# Designing a nanobody against the Prp protease

The target is the ribosomal processing cysteine protease Prp from Eubacterium.

Target sequence: MTNITFYKTNNSFVGFRVLGHSGYAEEGSDIVCAGISVLTINFINSVDSFTNDKFILNENPDKALIEFKFKSKSSEQSQLLFKSLALGLNDLYEENRDFISLDYKEV

Starting nanobody, numbered sequentially rather than by an antibody scheme: DVQLVESGGGSVQAGGSLRLSCAASGKTDSISIMGWFRQAPGKEREGVAAGIWKSDTTYYADSVKGRFTVSLDNAENTVYLQMNSLKPEDTALYYCAARRRFTPDPLEVRDDYYWGQGTQVTVSS

In silico complex, binder last:
């Protein structure tokens, strides 16, 4: 099961964590993992390409972990990108509830 | 369309230090990852250390944690590798590497990295 957590402060997104393998299929054939990866990598690259916001990543490949946090208050552009990420990941979660958990956490 | 020029290699005794540098030129505006890989004789190329250009995020191979420090200089388009407490097993050809977009696990060898020509580091016992 892949655990997705969005971090929020006062109704603003400040980061996310994706942890664990989905268990949908074997590595290389797992379309649930592929969907999560495409959405998260595209988000990171979009923040990097379209904004000047600074961030920190934490990765552990053995645990299938990617964690993203803004270093400071993010731009409105980054918030829109985050809403887009949340939309896509919520849709994927709704279609794959046996393989994805999705939470929001106030931090 | 990105060119990487390494410098700072050489020979030192075990316990010594070296500082490698790599200057990037050409179309550098979309570079996300810069870092260092190494290849010892008879071994596969392996990731050593890397950083993300717009982030404080750095990555280190377990074998170099606490001894090596990677840093990025925005003003010079340059990545550095400070190598302290060098061991004979650190002997290798060290390559500068760069990538245009972030990808997970930046220390994995990938075909879409830009590579420098390499600089030799030799650590004698």
């Amino acid at each position: 099961m892949t655990n997705i957590t969005f971090y929020k402060t006062n109704n603003s997104f400040v980061g996310f964590r994706v942890l664990g393998h989905s268990g949908y299929a074997e590595e290389g054939s797992d379309i649930v993992c592929a969907g999560i990866s495409v959405l998260t990598i595209n988000f990171i690259n979009s923040v990097d390409s379209f904004t000047n916001d600074k961030f920190i990543l934490n990765e552990n490949p053995d645990k299938a972990l990617i964690e993203f946090k803004f270093k400071s208050k993010s731009s409105e552009q980054s918030q829109l990108l985050f809403k887009s990420l949340a939309l896509g990941l919520n849709d994927l979660y709704e279609e794959n509830r046996d393989f994805i958990s999705l939470d929001y956490k106030e931090v | 369309d990105v060119q990487l020029v390494e410098s700072g290699g050489g020979s030192v005794q075990a316990g010594g230090s070296l500082r490698l540098s790599c200057a990037a030129s050409g179309k550098t505006d979309s570079i996300s990852i810069m870092g260092w890989f190494r290849q010892a004789p008879g071994k596969e190329r392996e990731g050593v250390a890397a950083g993300i250009w717009k982030s404080d995020t750095t990555y280190y191979a377990d074998s170099v944690k606490g001894r090596f420090t990677v840093s990025l200089d925005n003003a010079e388009n340059t990545v550095y590798l400070q190598m302290n407490s060098l061991k004979p097993e650190d002997t290798a050809l060290y390559y500068c590497a760069a990538r245009r977009r972030f990808t997970p696990d930046p220390l994995e060898v990938r075909d879409d990295y830009y590579w420098g020509q390499g600089t030799q580091v030799t650590v004698s016992s």

All structures and outcomes here are model predictions, not experimental results.

## CDR2 and CDR3 contacts

Q: The template, meaning the best design so far, is initially the starting nanobody. Its Asp56 forms a salt bridge with target Lys71, and its Phe102 rests on target Ile44, Leu57 and Glu59. What does changing Asp56 to Gln and Phe102 to Leu do to predicted affinity?

A: It lowers it sharply, and the variant has no reliable placement on the target. Losing the charge or the aromatic ring could be responsible.

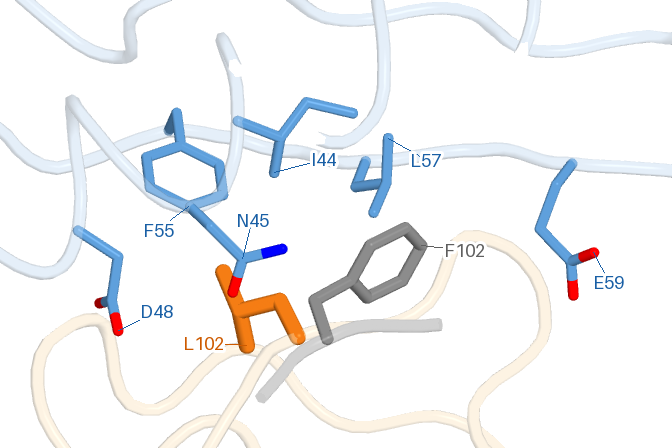
Phe102 to Leu near target Ile44, Leu57 and Glu59, with the old side chain gray, the new one orange and target residues blue. Dashes in these pictures mark polar contacts in a single prediction; the description keeps to bonds found in a majority of the models.

Q: Besides the Asp56 salt bridge, Arg101 touches target Asn45, and Asp105 meets target Glu59 and Pro61. Do Asp56 to Glu, Arg101 to Ile and Asp105 to Asn together strengthen predicted binding?

A: No, it weakens greatly, again without a dependable pose. Glu keeps the charge but adds length, which might misplace the salt bridge, though no single change can be blamed.

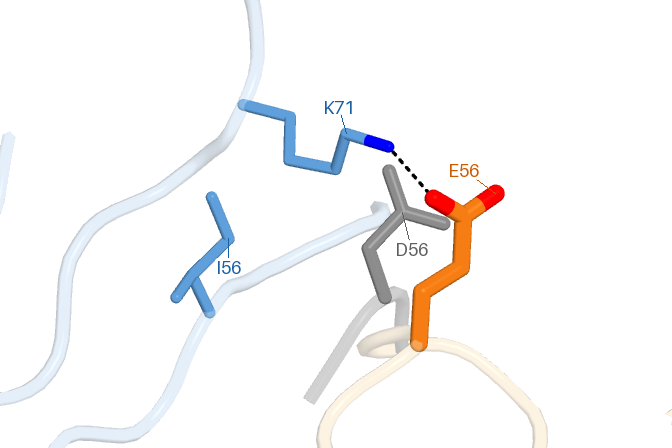
Asp56 to Glu beside target Ile56 and Lys71.

## The CDR3 loop

Q: Pro106 only grazes target Glu59. True or false: Pro106 to Asn is predicted to favor binding.

A: False; it is predicted to disfavor it. Asn makes no lasting contact. Ser32 and Phe102 gain contacts, but Asp56, Thr57 and Asp105 lose their packing on the target. Proline's rigid ring may hold the loop in shape.

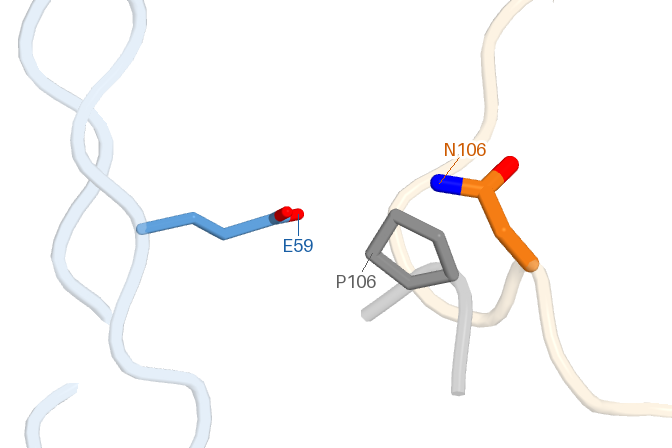
Pro106 to Asn beside target Glu59.

Q: Pro104 lies against Ile41, on a target helix. What does Pro104 to Ile do to predicted affinity?

A: It lowers it. Ile still touches target Ile41 and adds target Glu59, so lost contact is not the explanation. Proline's restraint on the backbone may matter here too.

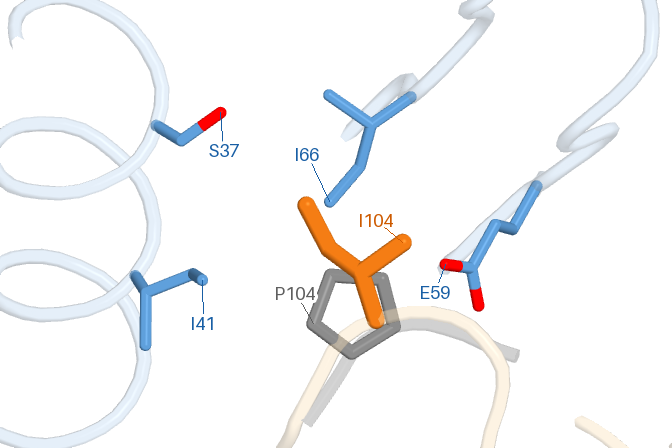
Pro104 to Ile among target Ser37, Ile41, Glu59 and Ile66.

Q: Asp105 packs against target Pro61, and its backbone hydrogen-bonds to target Glu59. Does Asp105 to Gln bring stronger predicted binding?

A: Yes, and this variant becomes the template. Gln makes the same contacts, so the likely benefit is the removal of a negative charge next to the acidic target Glu59.

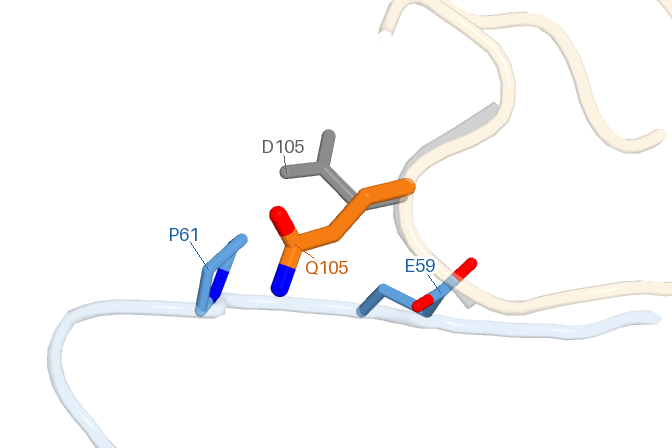
Asp105 to Gln beside target Glu59 and Pro61.

## The target strand from Phe55 to Glu59

Q: In CDR2, Thr57 touches target Leu57 and hydrogen-bonds to its backbone. True or false: Thr57 to Ile should favor binding in the model.

A: False; predicted binding is far weaker, with no trustworthy pose. Ile is branched like Thr but lacks the hydroxyl, suggesting that this stretch of target backbone needs a polar partner.

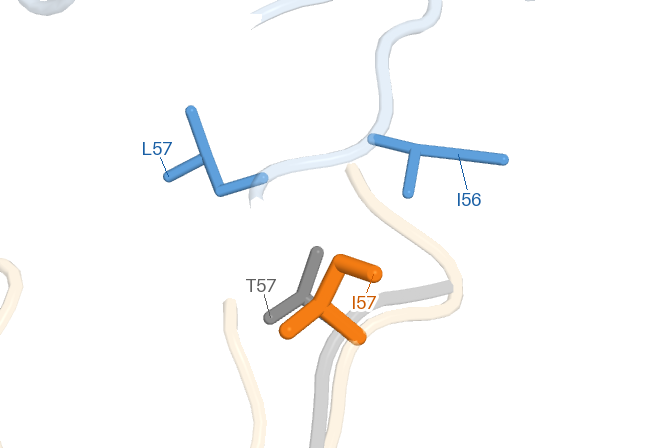
Thr57 to Ile, overlaid on the template's pose, beside target Ile56 and Leu57.

Q: Ser55 sits against target Phe55 and hydrogen-bonds to its backbone. What does Ser55 to Arg do to predicted affinity?

A: It lowers it steeply, and the model finds no convincing pose. Arg's long, charged side chain may be hard to accommodate so close to the strand.

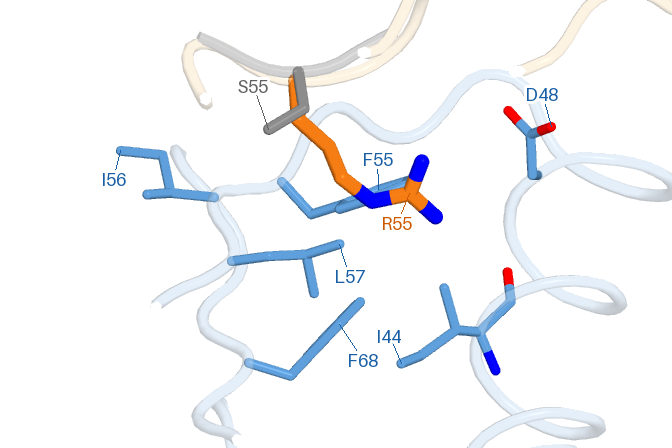
Ser55 to Arg, overlaid on the template's pose, near target Asp48, Phe55 and Leu57.

Q: Ser55 still bonds to target Phe55, while Phe102 now lies on target Ile44, Leu57 and Ile66. Do Ser55 to Gln and Phe102 to Trp strengthen predicted binding?

A: Yes, and both enter the template. Gln hydrogen-bonds to target Asp48 and the backbone of target Asp53 and Phe55. Trp covers target Ile41, Ile44 and Leu57, keeping the bond from its own backbone to target Asn45. Pro104 gains target Ile66, while Asp56 and Thr57 lose some packing. Either the richer polar network or the broader ring could explain the gain.

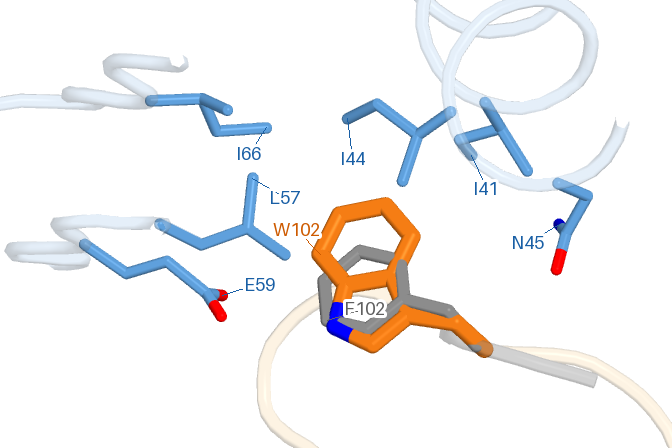
Phe102 to Trp among target Ile41, Ile44, Asn45, Leu57 and Ile66.

Q: Tyr59 leans on target Glu59 and hydrogen-bonds to it. True or false: Tyr59 to Phe is expected to favor binding.

A: False; it is expected to disfavor it. Phe hardly reaches target Glu59, although Thr57 regains its packing on target Leu57. Losing the hydroxyl's bond with no new polar contact to replace it is a plausible cause.

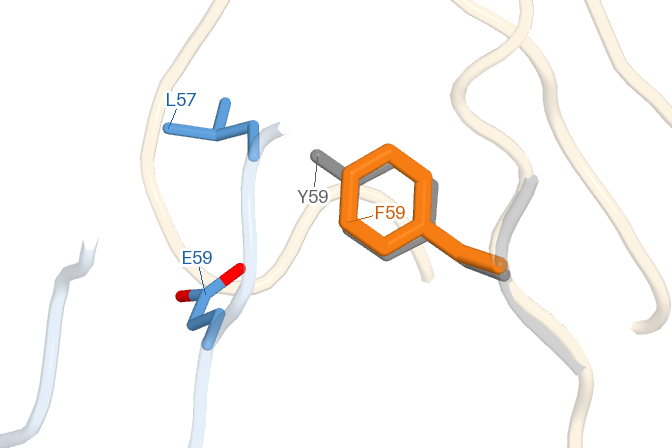
Tyr59 to Phe beside target Leu57 and Glu59.

## Target Asp48 and the neighboring strand

Q: Trp53 has no stable target contact, the binder's Lys54 bonds to the backbone of target Asp48 and Thr51, and Thr57 now only skims the strand. What do Trp53 to Met, Lys54 to Arg and Thr57 to Asn do to predicted affinity?

A: They raise it, and all three join the template. Arg gives up the bond to target Thr51 but adds a salt bridge with target Asp48. Asn hydrogen-bonds to the backbone of target Phe55 and Leu57 and touches target Ile56. Met makes no stable contact, and Gln105 loses its bond to target Glu59. The new polar pairings probably help, but their shares cannot be separated.

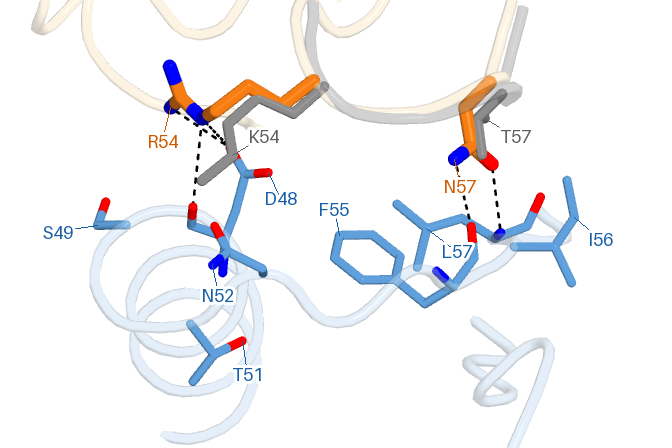
Lys54 to Arg and Thr57 to Asn near target Asp48, Thr51, Phe55, Ile56 and Leu57.

Q: Ser32, in CDR1, just brushes target Asn45 and Asp48. Does Ser32 to Thr bring stronger predicted binding?

A: No; it roughly matches the template, which is kept. Thr is equally peripheral, so its extra methyl group seems to have little to do. Elsewhere, Trp102 gains a packing contact and Asn57 loses one.

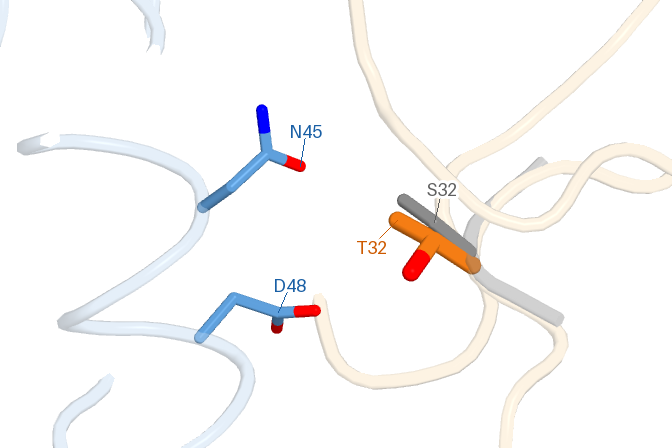
Ser32 to Thr beside target Asn45 and Asp48.

## The strand and the hydrophobic patch

Q: Asn57 bonds to the backbone of target Phe55 and Leu57, and Arg101 touches target Asn45. True or false: Asn57 to Tyr with Arg101 to Asn is predicted to favor binding.

A: False; predicted binding weakens. Tyr bonds to target Glu59 and the backbone of target Leu57, but no longer to target Phe55. Asn101 still touches target Asn45, so suspicion falls more on the altered fit at position 57.

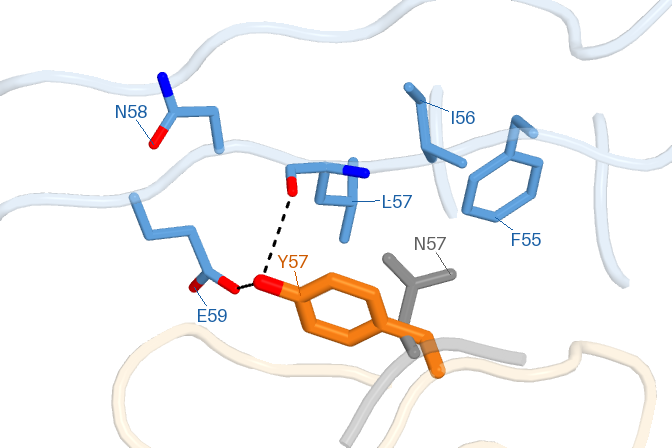
Asn57 to Tyr along the target strand from Phe55 to Glu59.

Q: Gln55 bonds to target Asp48, Asp53 and Phe55, and Trp102 covers target Ile41, Ile44 and Leu57. What do Gln55 to Ser and Trp102 to Tyr do to predicted affinity?

A: They lower it greatly. Ser reaches only target Phe55, and Tyr trades target Ile41 for a hydrogen bond and packing with target Glu59. Arg54 and Asn57 each lose a hydrogen bond too, suggesting that the CDR2 contacts depend on one another.

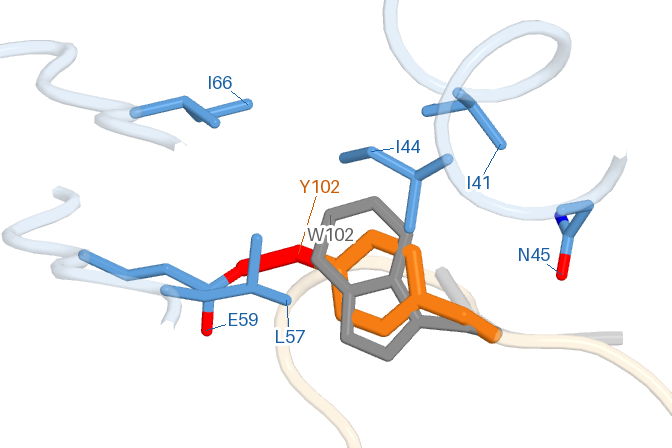
Trp102 to Tyr among target Ile41, Ile44, Leu57 and Glu59.

Q: Ile52 lies at the fringe of target Asp48 and Leu57, while Gln55 and Trp102 hold the contacts just described. Does Ile52 to Tyr, combined with Gln55 to Ser and Trp102 to Tyr, strengthen predicted binding?

A: No, it is much weaker, and no reliable pose emerges. The latter two changes already fare badly without Tyr52. The extra ring offers no rescue and may crowd the interface.

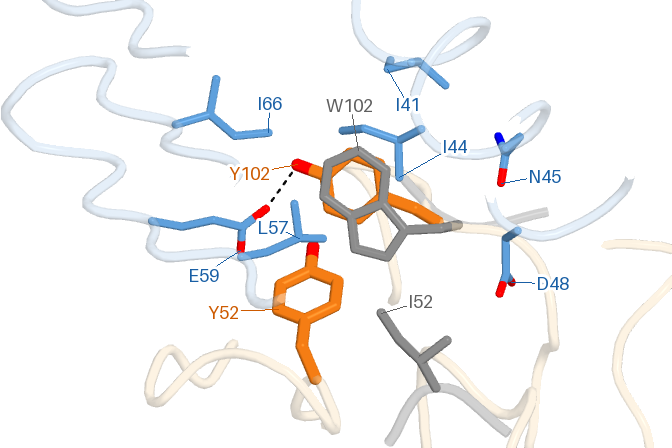
Trp102 to Tyr and Ile52 to Tyr near target Ile41, Ile44, Asp48 and Leu57.

Q: Ser32 is barely in reach of target Asn45 and Asp48, and Asn57 bonds twice to the strand. True or false: Ser32 to Asn with Asn57 to Asp should favor binding in the model.

A: False; the model strongly disfavors it. Asn32 gains a hydrogen bond to target Asp48, but Asp57 loses the one to target Phe55. Asp lacks Asn's hydrogen-bond donor and brings negative charge to an acidic surface, which may account for the drop.

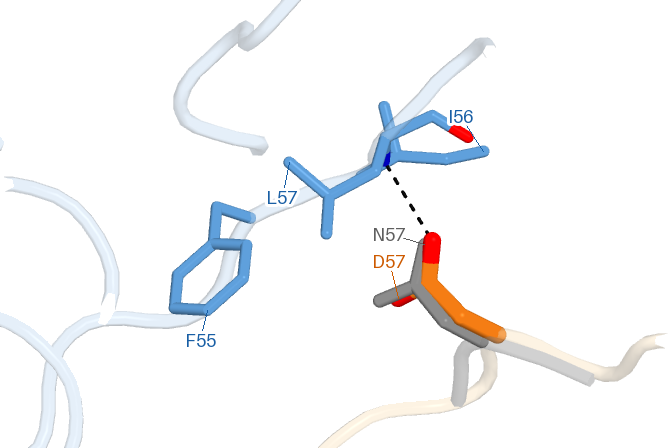
Asn57 to Asp beside target Phe55, Ile56 and Leu57.

Q: Asn57 holds the strand, and Pro104 rests on target Ile41 and Ile66. What do Asn57 to Gly and Pro104 to Ala do to predicted affinity?

A: They lower it severely. Gly has no lasting contact, Ala merely grazes target Glu59, and Arg54 loses its bond to the backbone of target Asp48. Both changes remove contact surface and probably loosen their loops.

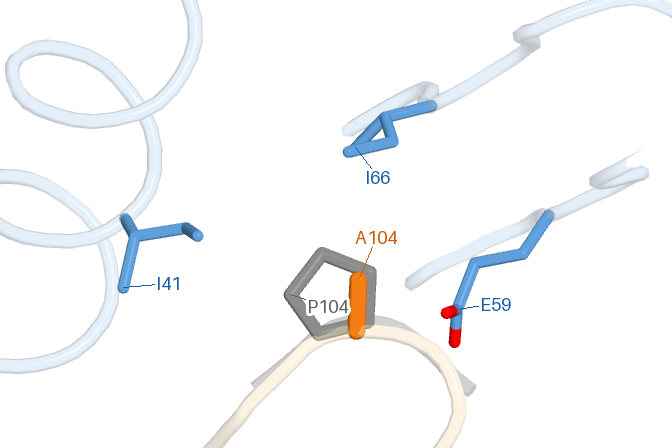
Pro104 to Ala near target Ile41, Glu59 and Ile66.

Q: Arg54 forms a salt bridge with target Asp48, and Asn57 bonds to the strand's backbone. Do Arg54 to His and Asn57 to Leu bring stronger predicted binding?

A: No, it weakens. His leaves target Asp48 and keeps only the bond from its own backbone to target Lys54. Leu lies along target Phe55, Ile56 and Leu57 without hydrogen bonds. Hydrophobic contact apparently does not repay the combined polar losses.

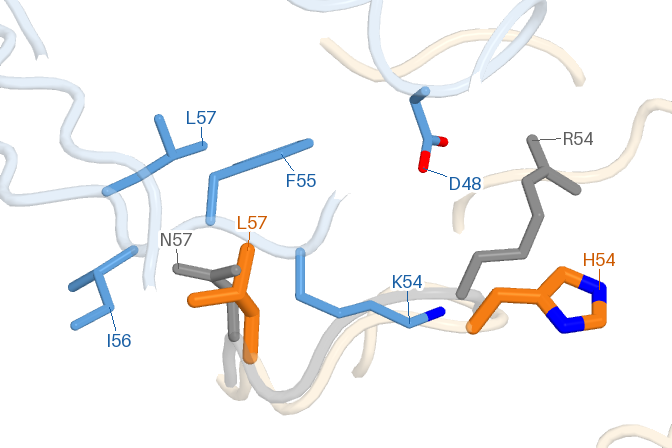
Asn57 to Leu and Arg54 to His near target Asp48, Lys54, Phe55, Ile56 and Leu57.

## Around target Asn45 and Glu59

Q: Arg101 rests against target Asn45. True or false: Arg101 to Ile is expected to favor binding.

A: False; predicted binding is essentially unaffected, and the template stays. Ile scarcely touches target Asn45, implying that neither this contact nor Arg's charge contributes much.

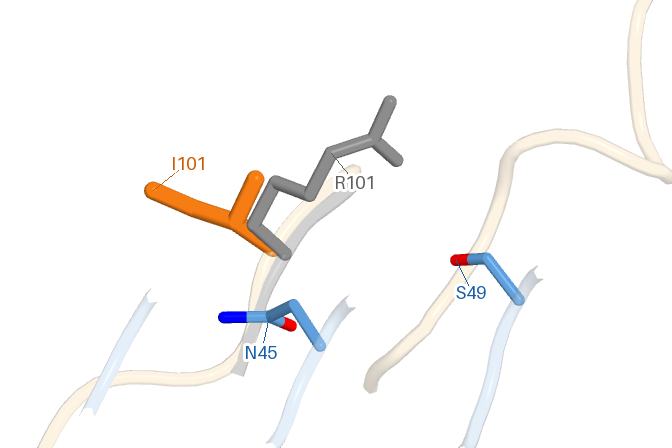
Arg101 to Ile beside target Asn45 and Ser49.

Q: Tyr59 bonds to target Glu59, Arg101 touches target Asn45, and Gln105 touches target Pro61. What do Tyr59 to Ile, Arg101 to Leu and Gln105 to Ser do to predicted affinity?

A: They leave it about the same, so the template is retained. Ile59 has no stable contact, and Leu101 still touches target Asn45. Ser105 leaves target Pro61 but bonds through its backbone to target Glu59, perhaps offsetting the loss of Tyr59.

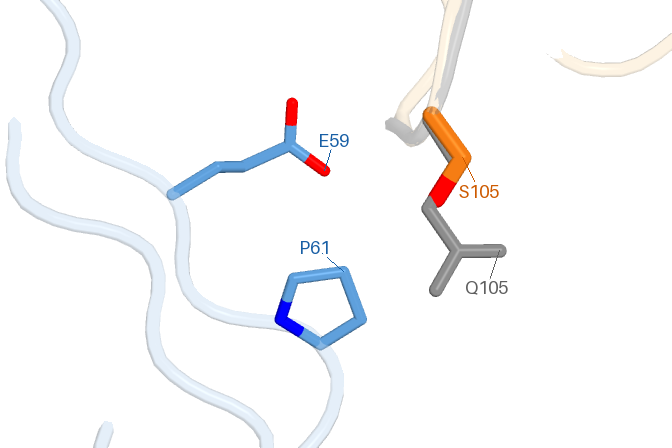
Gln105 to Ser beside target Glu59 and Pro61.

## What the target wants

The best design carries Trp53 to Met, Lys54 to Arg, Ser55 to Gln, Thr57 to Asn, Phe102 to Trp and Asp105 to Gln. Its interface is modelled with confidence, and its predicted binding is far stronger than that of the starting nanobody.

Final sequence: DVQLVESGGGSVQAGGSLRLSCAASGKTDSISIMGWFRQAPGKEREGVAAGIMRQDNTYYADSVKGRFTVSLDNAENTVYLQMNSLKPEDTALYYCAARRRWTPQPLEVRDDYYWGQGTQVTVSS

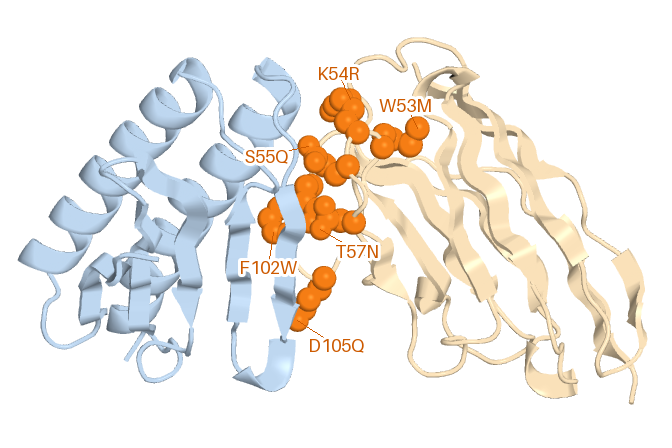
The final complex, with the target pale blue, the binder pale orange and side chains that differ from the start as orange spheres.

In CDR2, the predictions favor polar side chains matched to target Asp48 and the strand's backbone: Arg54 for a salt bridge, and the neutral amides Gln55 and Asn57 for hydrogen bonds. Asp56 pairs with target Lys71 and is worth keeping. In CDR3, they favor a large aromatic, Trp102, over target Ile41, Ile44 and Leu57, with prolines at 104 and 106 and a neutral residue at 105. Support for Arg54, Gln55, Asp56, Asn57 and Trp102 comes only from variants with several changes.

Position 101 tolerates Ile, and position 32 tolerates Thr. Tyr59 is preferred to Phe, although it can be replaced alongside other changes. The predictions argue against Arg at 55, against hydrophobic, acidic or absent side chains at 57, against Asp beside target Glu59 at 105, and against replacing either proline.